The target is a glutaredoxin family protein from Rheinheimera, or possibly one domain of it. The site is a patch of loops bordered by helices and a strand, mixing greasy side chains, acidic groups and exposed backbone. The binder is a 120-residue nanobody, numbered sequentially rather than by an antibody scheme. All structures and binding effects here are computed, not measured.

Target sequence: MSRFLFGTWVRNYGAYLLCVLLLAFSAYSYFSRNQDVELMVTGDFSHFGVSAKTPVVIYTSEHCAYCKALKHDLQQLKLDYKDISLQSDPEQFAILKAAELEVVPVVFIADTRLVGYNQQLTRQILAEKGLISLL

Starting nanobody: QVQLQESGGGLVQPGGSLRLSCAASGSIFSGYRMGWYRQTPGNQRELVATISLLGTTKYADSLKGRFTISRENAENTVYLQMNSLKPEDTAIYYCKYKAITYYYRLDDYWGQGTQVTVSS

At the start, the nanobody's CDR1 loop lies against the target's Tyr66, Val103 and Val104. CDR2 surrounds the target's Glu102 and reaches Leu86 and Phe93, while CDR3 meets the target's Asp36, Leu39 and the stretch from Val115 to Leu121. Each variant is made from the working design, the best so far, and compared with it.

## Variant 1: G31A/L54T

Once G31A/L54T is made, the binder is predicted to grip the target far more loosely than the working design does. Gly31 in CDR1 only grazes the target's Val103 and Val104, whereas Leu54 in CDR2 packs against the target's Leu86, Phe93, Lys97 and Glu102. Shorter, polar threonine plausibly covers that largely greasy patch poorly, but the variant has no reliable pose and neither edit is isolated. Both are dropped.

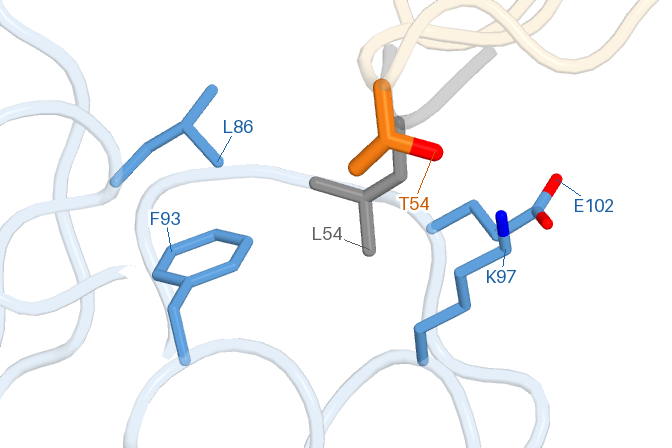
L54T beside the target's Leu86, Phe93, Lys97 and Glu102, with the old side chain gray, the new one orange and target residues blue. Here and below, any dashes link polar atoms that lie close in one sampled model; the text follows the consensus of the predictions, so the two can differ.

## Variant 2: G31E/L53G

For G31E/L53G, we'd expect weaker binding than the working design's. Leu53 in CDR2 rests on the target's Val103 and Val104, and glycine leaves no side chain to do so. Glu31 meanwhile brings bulk and charge near the same valines. The variant cannot be placed with confidence, so the cause stays open, and we keep neither edit.

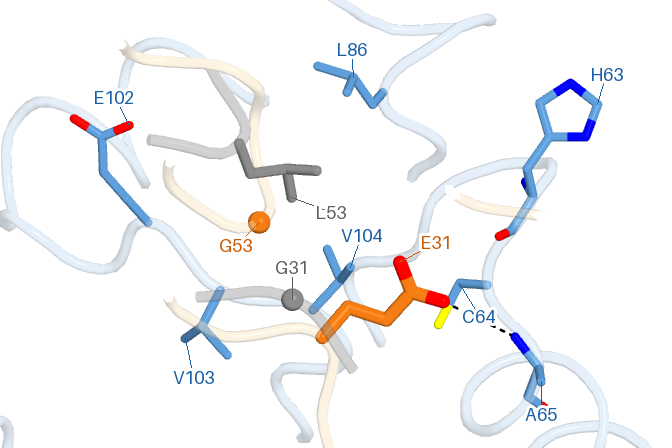
G31E/L53G with the target's His63, Cys64, Leu86, Glu102, Val103 and Val104.

## Variant 3: I28D/T56S/Y102R

The modelled interaction of I28D/T56S/Y102R gains strength over the working design. In CDR1, Ile28 packs on the target's Tyr66, while Asp28 hydrogen-bonds to it through the binder's backbone. Ser56 in CDR2 keeps threonine's hydroxyl and its bond to the target's Glu102. In CDR3, Tyr102 hardly reaches the target, but the backbone of Arg102 bonds to the target's Asn118. Better-seated loops may explain the gain, though no single edit can claim it. All three carry forward.

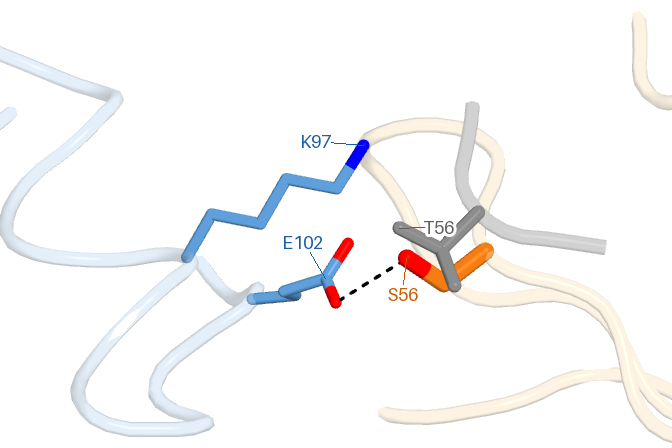
T56S near the target's Lys97 and Glu102.

## Variant 4: K98R/I100V

The predicted change in binding for K98R/I100V is an increase. Both positions are in CDR3. Arg98 retains lysine's salt bridge to the target's Asp36, with a flat guanidinium group well suited to a carboxylate. Val100 still packs on the target's Leu39, trades Val115 for Gly116, and adds a bond from its backbone to the target's Tyr66. The smaller side chain may let the loop settle closer. The pair joins the working design.

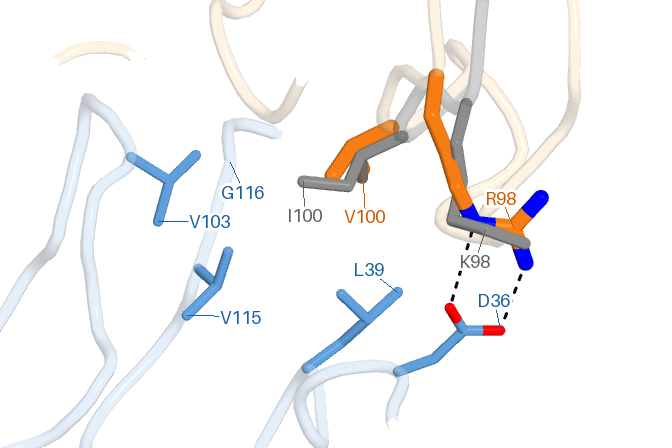
K98R/I100V with the target's Asp36, Leu39, Val103, Val115 and Gly116.

## Variant 5: Y104F

With Y104F, the binder should hold the target about as tightly as the working design does, by prediction. Tyr104 in CDR3 hydrogen-bonds to the target's backbone at Leu39 and Val115. Phenylalanine loses those bonds but still packs on the target's Leu39, Asn118 and Leu121, and now meets Met40 and Leu114. The ring seems to matter more than the hydroxyl, or else new packing offsets the loss. Tyr104 stays.

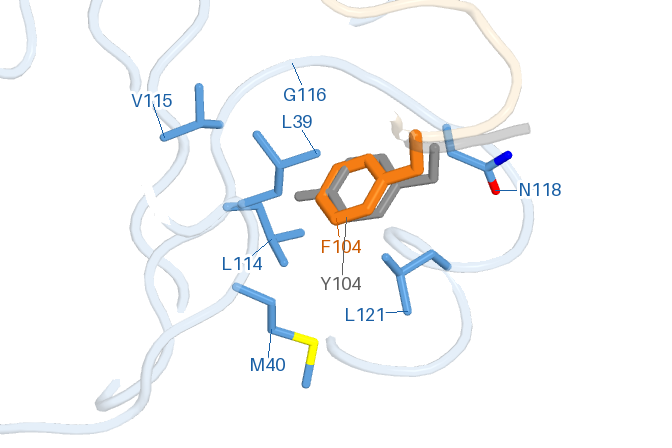
Y104F among the target's Leu39, Met40, Leu114, Val115, Gly116, Asn118 and Leu121.

## Variant 6: F29I

For F29I, we'd expect much weaker binding than the working design's. Phe29 in CDR1 only brushes the target from His63 to Tyr66, and the variant yields no trustworthy pose. Such light contact does not explain the loss. Perhaps the ring supports the shape of CDR1 in a way that branched isoleucine cannot. We keep Phe29.

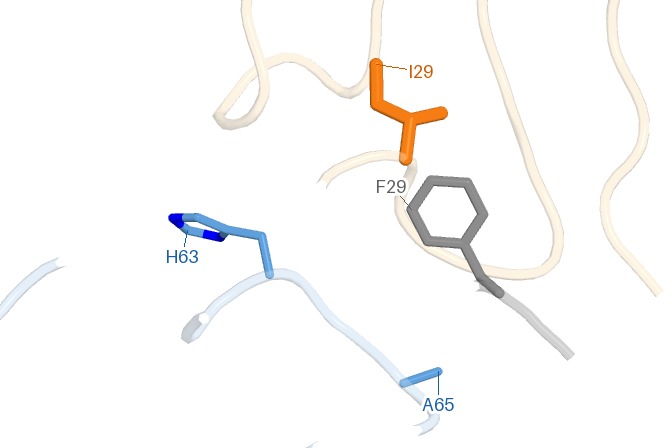
F29I, laid onto the earlier design's pose, near the target's His63 and Ala65.

## Variant 7: D28F

The computed interaction of D28F loses a great deal of strength against the working design. Asp28 packs on the target's Tyr66, but Phe28 moves to Ala65, and the binder's Val100 also loses its backbone bond to Tyr66. A large ring may disturb how the loops sit around that tyrosine. Asp28 remains.

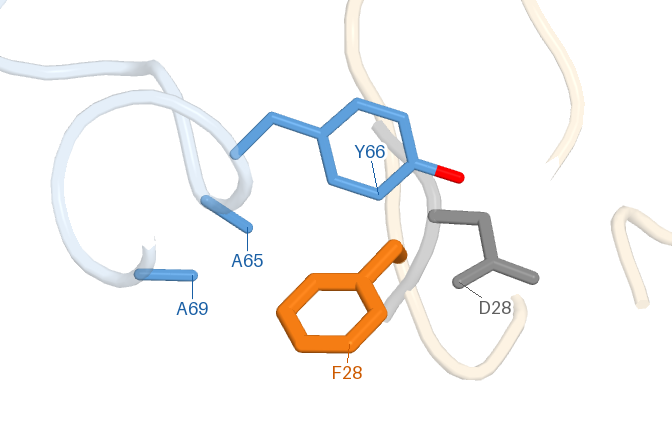
D28F beside the target's Ala65, Tyr66 and Ala69.

## Variant 8: F29Y/L53E/R105Y

F29Y/L53E/R105Y brings a large decrease in predicted binding. Tyr29 gains a backbone bond to the target's Tyr66, and CDR3 position 105 only skims the target's Leu39 before and after. Glu53 bonds to the target's Val104 backbone but gives up leucine's packing on Val103, while the binder's Leu54 loses the target's Leu86. New polar contacts elsewhere do not compensate. A carboxylate between valines and the target's acidic Glu102 is a plausible culprit, though unproven. All three edits are discarded.

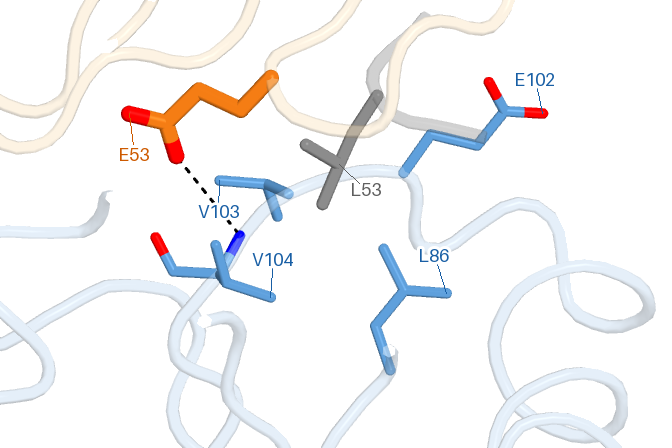
L53E with the target's Leu86, Glu102, Val103 and Val104.

## Variant 9: G31E

Once G31E is made, the binder is predicted to grip more tightly than the working design does. Glu31 preserves the backbone-to-backbone hydrogen bond that Gly31 now makes with the target's Val104, and adds packing on Cys64 and Val104. Its length probably fills space that glycine leaves empty. The binder's Tyr32 also gains a bond to the target's Asp36, although some CDR3 contacts lapse. This points to L53G as the likelier problem in variant 2, allowing for the different background. Glu31 carries forward.

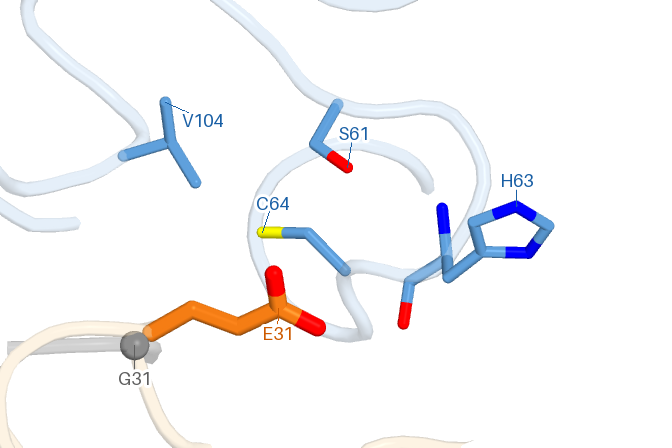
G31E near the target's Ser61, His63, Cys64 and Val104.

## Variant 10: E31L/Y32L/L54E

For E31L/Y32L/L54E, we'd expect binding far below the working design's, and no dependable pose emerges. Leu31 replaces the glutamate lying on the target's Cys64 and Val104. Leu32 removes a tyrosine that bonds to the target's Asp36 and covers Val37, Glu102 and Val103. Glu54 swaps the leucine on the target's Leu86 and Phe93 for a charge. Any of these could hurt, and none is kept.

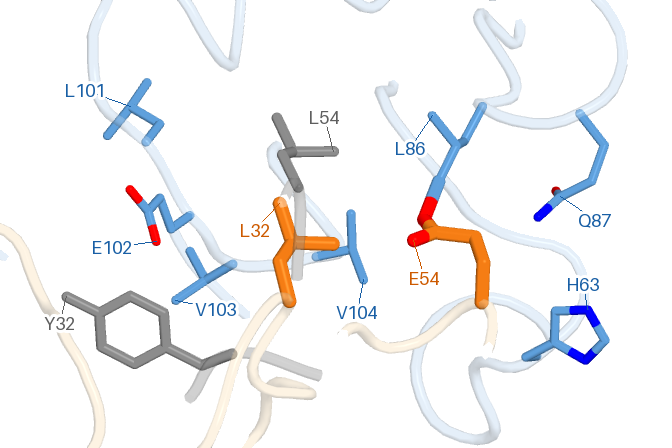
Y32L/L54E with the target's His63, Leu86, Gln87, Leu101, Glu102, Val103 and Val104.

## Variant 11: D28M

The modelled interaction of D28M is much weaker than the working design's. Asp28 packs on the target's Tyr66 and bonds to it through the backbone, whereas Met28 scarcely reaches it. The binder's Glu31 also loses its hold on the target's Cys64 and Val104. As with phenylalanine, a longer hydrophobic side chain here appears to unseat neighbouring contacts. Asp28 stays.

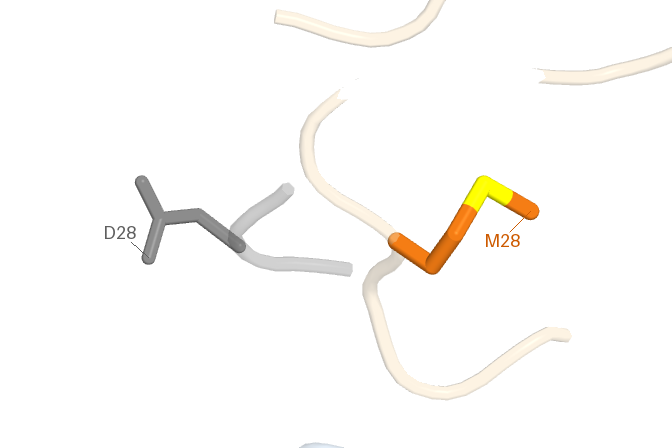
D28M, with the old binder laid onto the new pose and no target residue close enough to draw.

## Variant 12: L54R/R98N

The predicted change for L54R/R98N is a steep drop in binding, with no convincing pose. Arg54 puts a positive charge where leucine covers the target's Leu86 and Phe93, close to its positive Lys97. Short, neutral Asn98 cannot reproduce arginine's salt bridge to the target's Asp36. Either could account for the loss, and both are dropped.

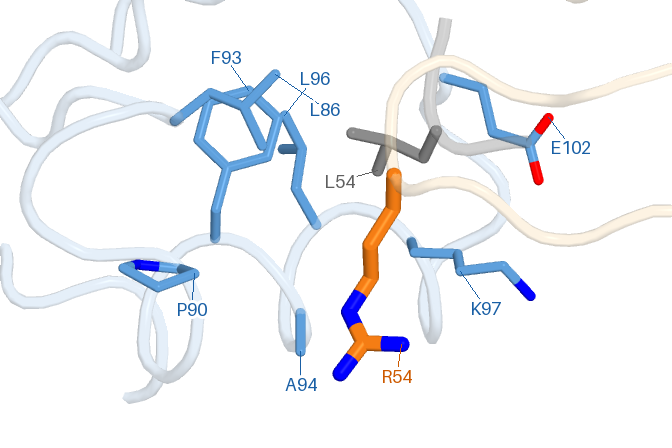
L54R among the target's Leu86, Pro90, Phe93, Leu96, Lys97 and Glu102.

## Variant 13: E31D/V100I/R102Y

With E31D/V100I/R102Y, the predicted grip is looser than the working design's. Asp31 keeps the backbone bond to the target's Val104 but loses glutamate's packing on Cys64 and Val104. Ile100 adds contact with the target's Val115, and the backbone of Tyr102 bonds to the target's Asn118 as well as Tyr66. The binder's Tyr32, however, stops packing on the target's Asp36 and Glu102. The CDR1 losses may outweigh the CDR3 gains. The working design is unchanged.

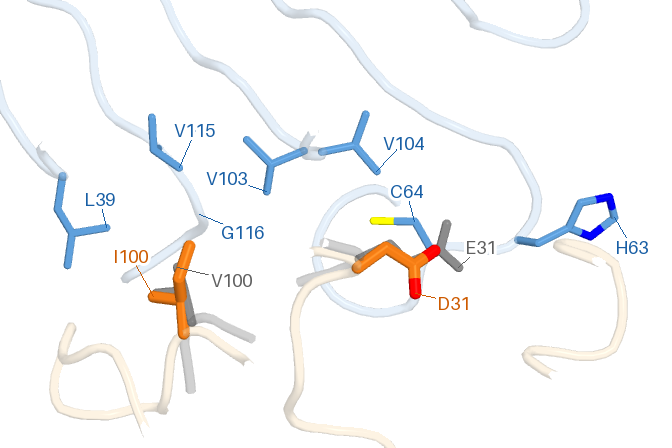
E31D/V100I with the target's Leu39, His63, Cys64, Val103, Val104, Val115 and Gly116.

## Variant 14: L106R

For L106R, we'd expect much weaker binding than the working design's. Like Leu106, Arg106 in CDR3 packs on the target's Asp36, and it adds a salt bridge there and a bond to the Val37 backbone. Yet the binder's Tyr32 loses the target's Glu102, and its Thr101 loses the target's Tyr66. The binder's Arg33 and Arg98 already pair with Asp36 in the working design, so another arginine may crowd them. We keep Leu106.

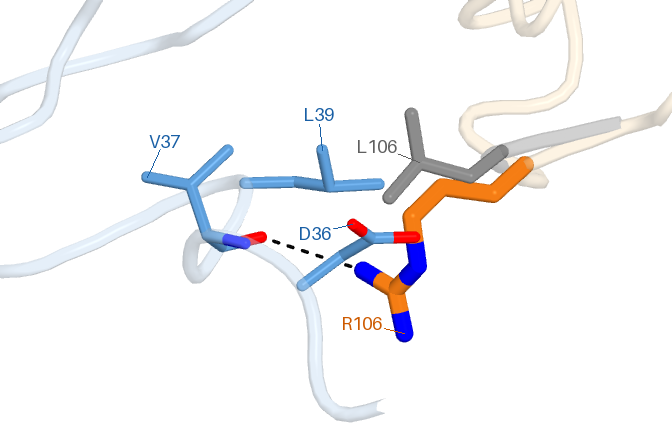
L106R beside the target's Asp36, Val37 and Leu39.

## Variant 15: E31D/V100I

The computed interaction of E31D/V100I loses strength against the working design. Asp31 merely grazes the target's Val103, giving up glutamate's packing and backbone bond. Ile100 again adds the target's Val115, while the binder's Tyr32 loses its bond to the target's Asp36. The decline seen in variant 13 therefore does not require R102Y. Aspartate's shorter reach is a reasonable explanation, but V100I may contribute. Neither is kept.

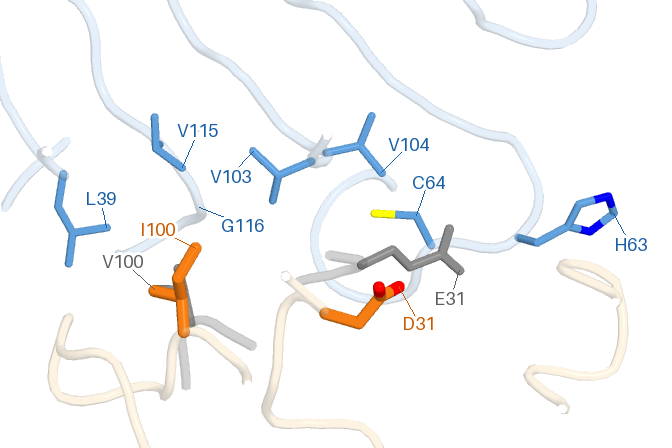
E31D/V100I near the target's Leu39, His63, Cys64, Val103, Val104, Val115 and Gly116.

## What this target wants

The best design is variant 9, which carries I28D/G31E/T56S/K98R/I100V/Y102R. It has a confidently modelled interface and is predicted to bind far better than the start.

Final nanobody: QVQLQESGGGLVQPGGSLRLSCAASGSDFSEYRMGWYRQTPGNQRELVATISLLGSTKYADSLKGRFTISRENAENTVYLQMNSLKPEDTAIYYCKYRAVTRYYRLDDYWGQGTQVTVSS

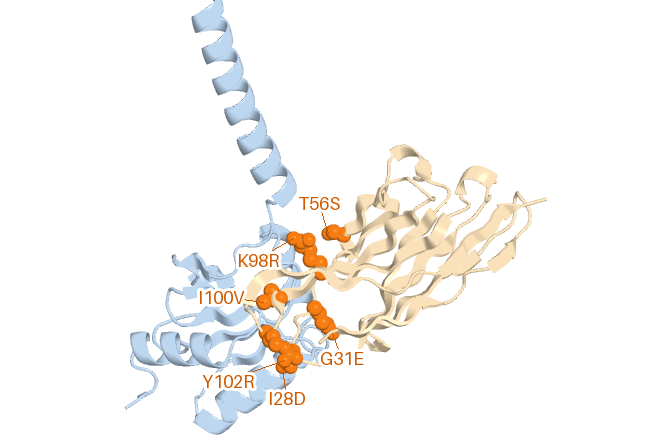
The final complex, with the target pale blue, the binder pale orange and side chains that differ from the start as orange spheres.

In CDR1, the predictions favor compact Asp28 beside the target's Tyr66, the ring of Phe29, and a glutamate at 31 that reaches the target's Cys64 and Val104. Tyr32 spans the target's Asp36 and Val103. In CDR2, they favor leucines at 53 and 54 over the target's greasy patches, with small hydroxyl side chains at 52 and 56 bonding to its Glu102. In CDR3, they favor Arg98 against the target's Asp36, Val100 on its Leu39, and an aromatic ring at 104, with or without the hydroxyl. Support for the choices at 32, 53, 54, 56, 98, 100 and 102 comes only from combined edits, and position 52 is never varied.

The predictions argue against phenylalanine or methionine at 28, isoleucine at 29 and arginine at 106, and less directly against shrinking or charging the CDR2 leucines. Extra hydrogen bonds and salt bridges are no guarantee: several variants gain them, lose contacts elsewhere and are predicted to bind more weakly.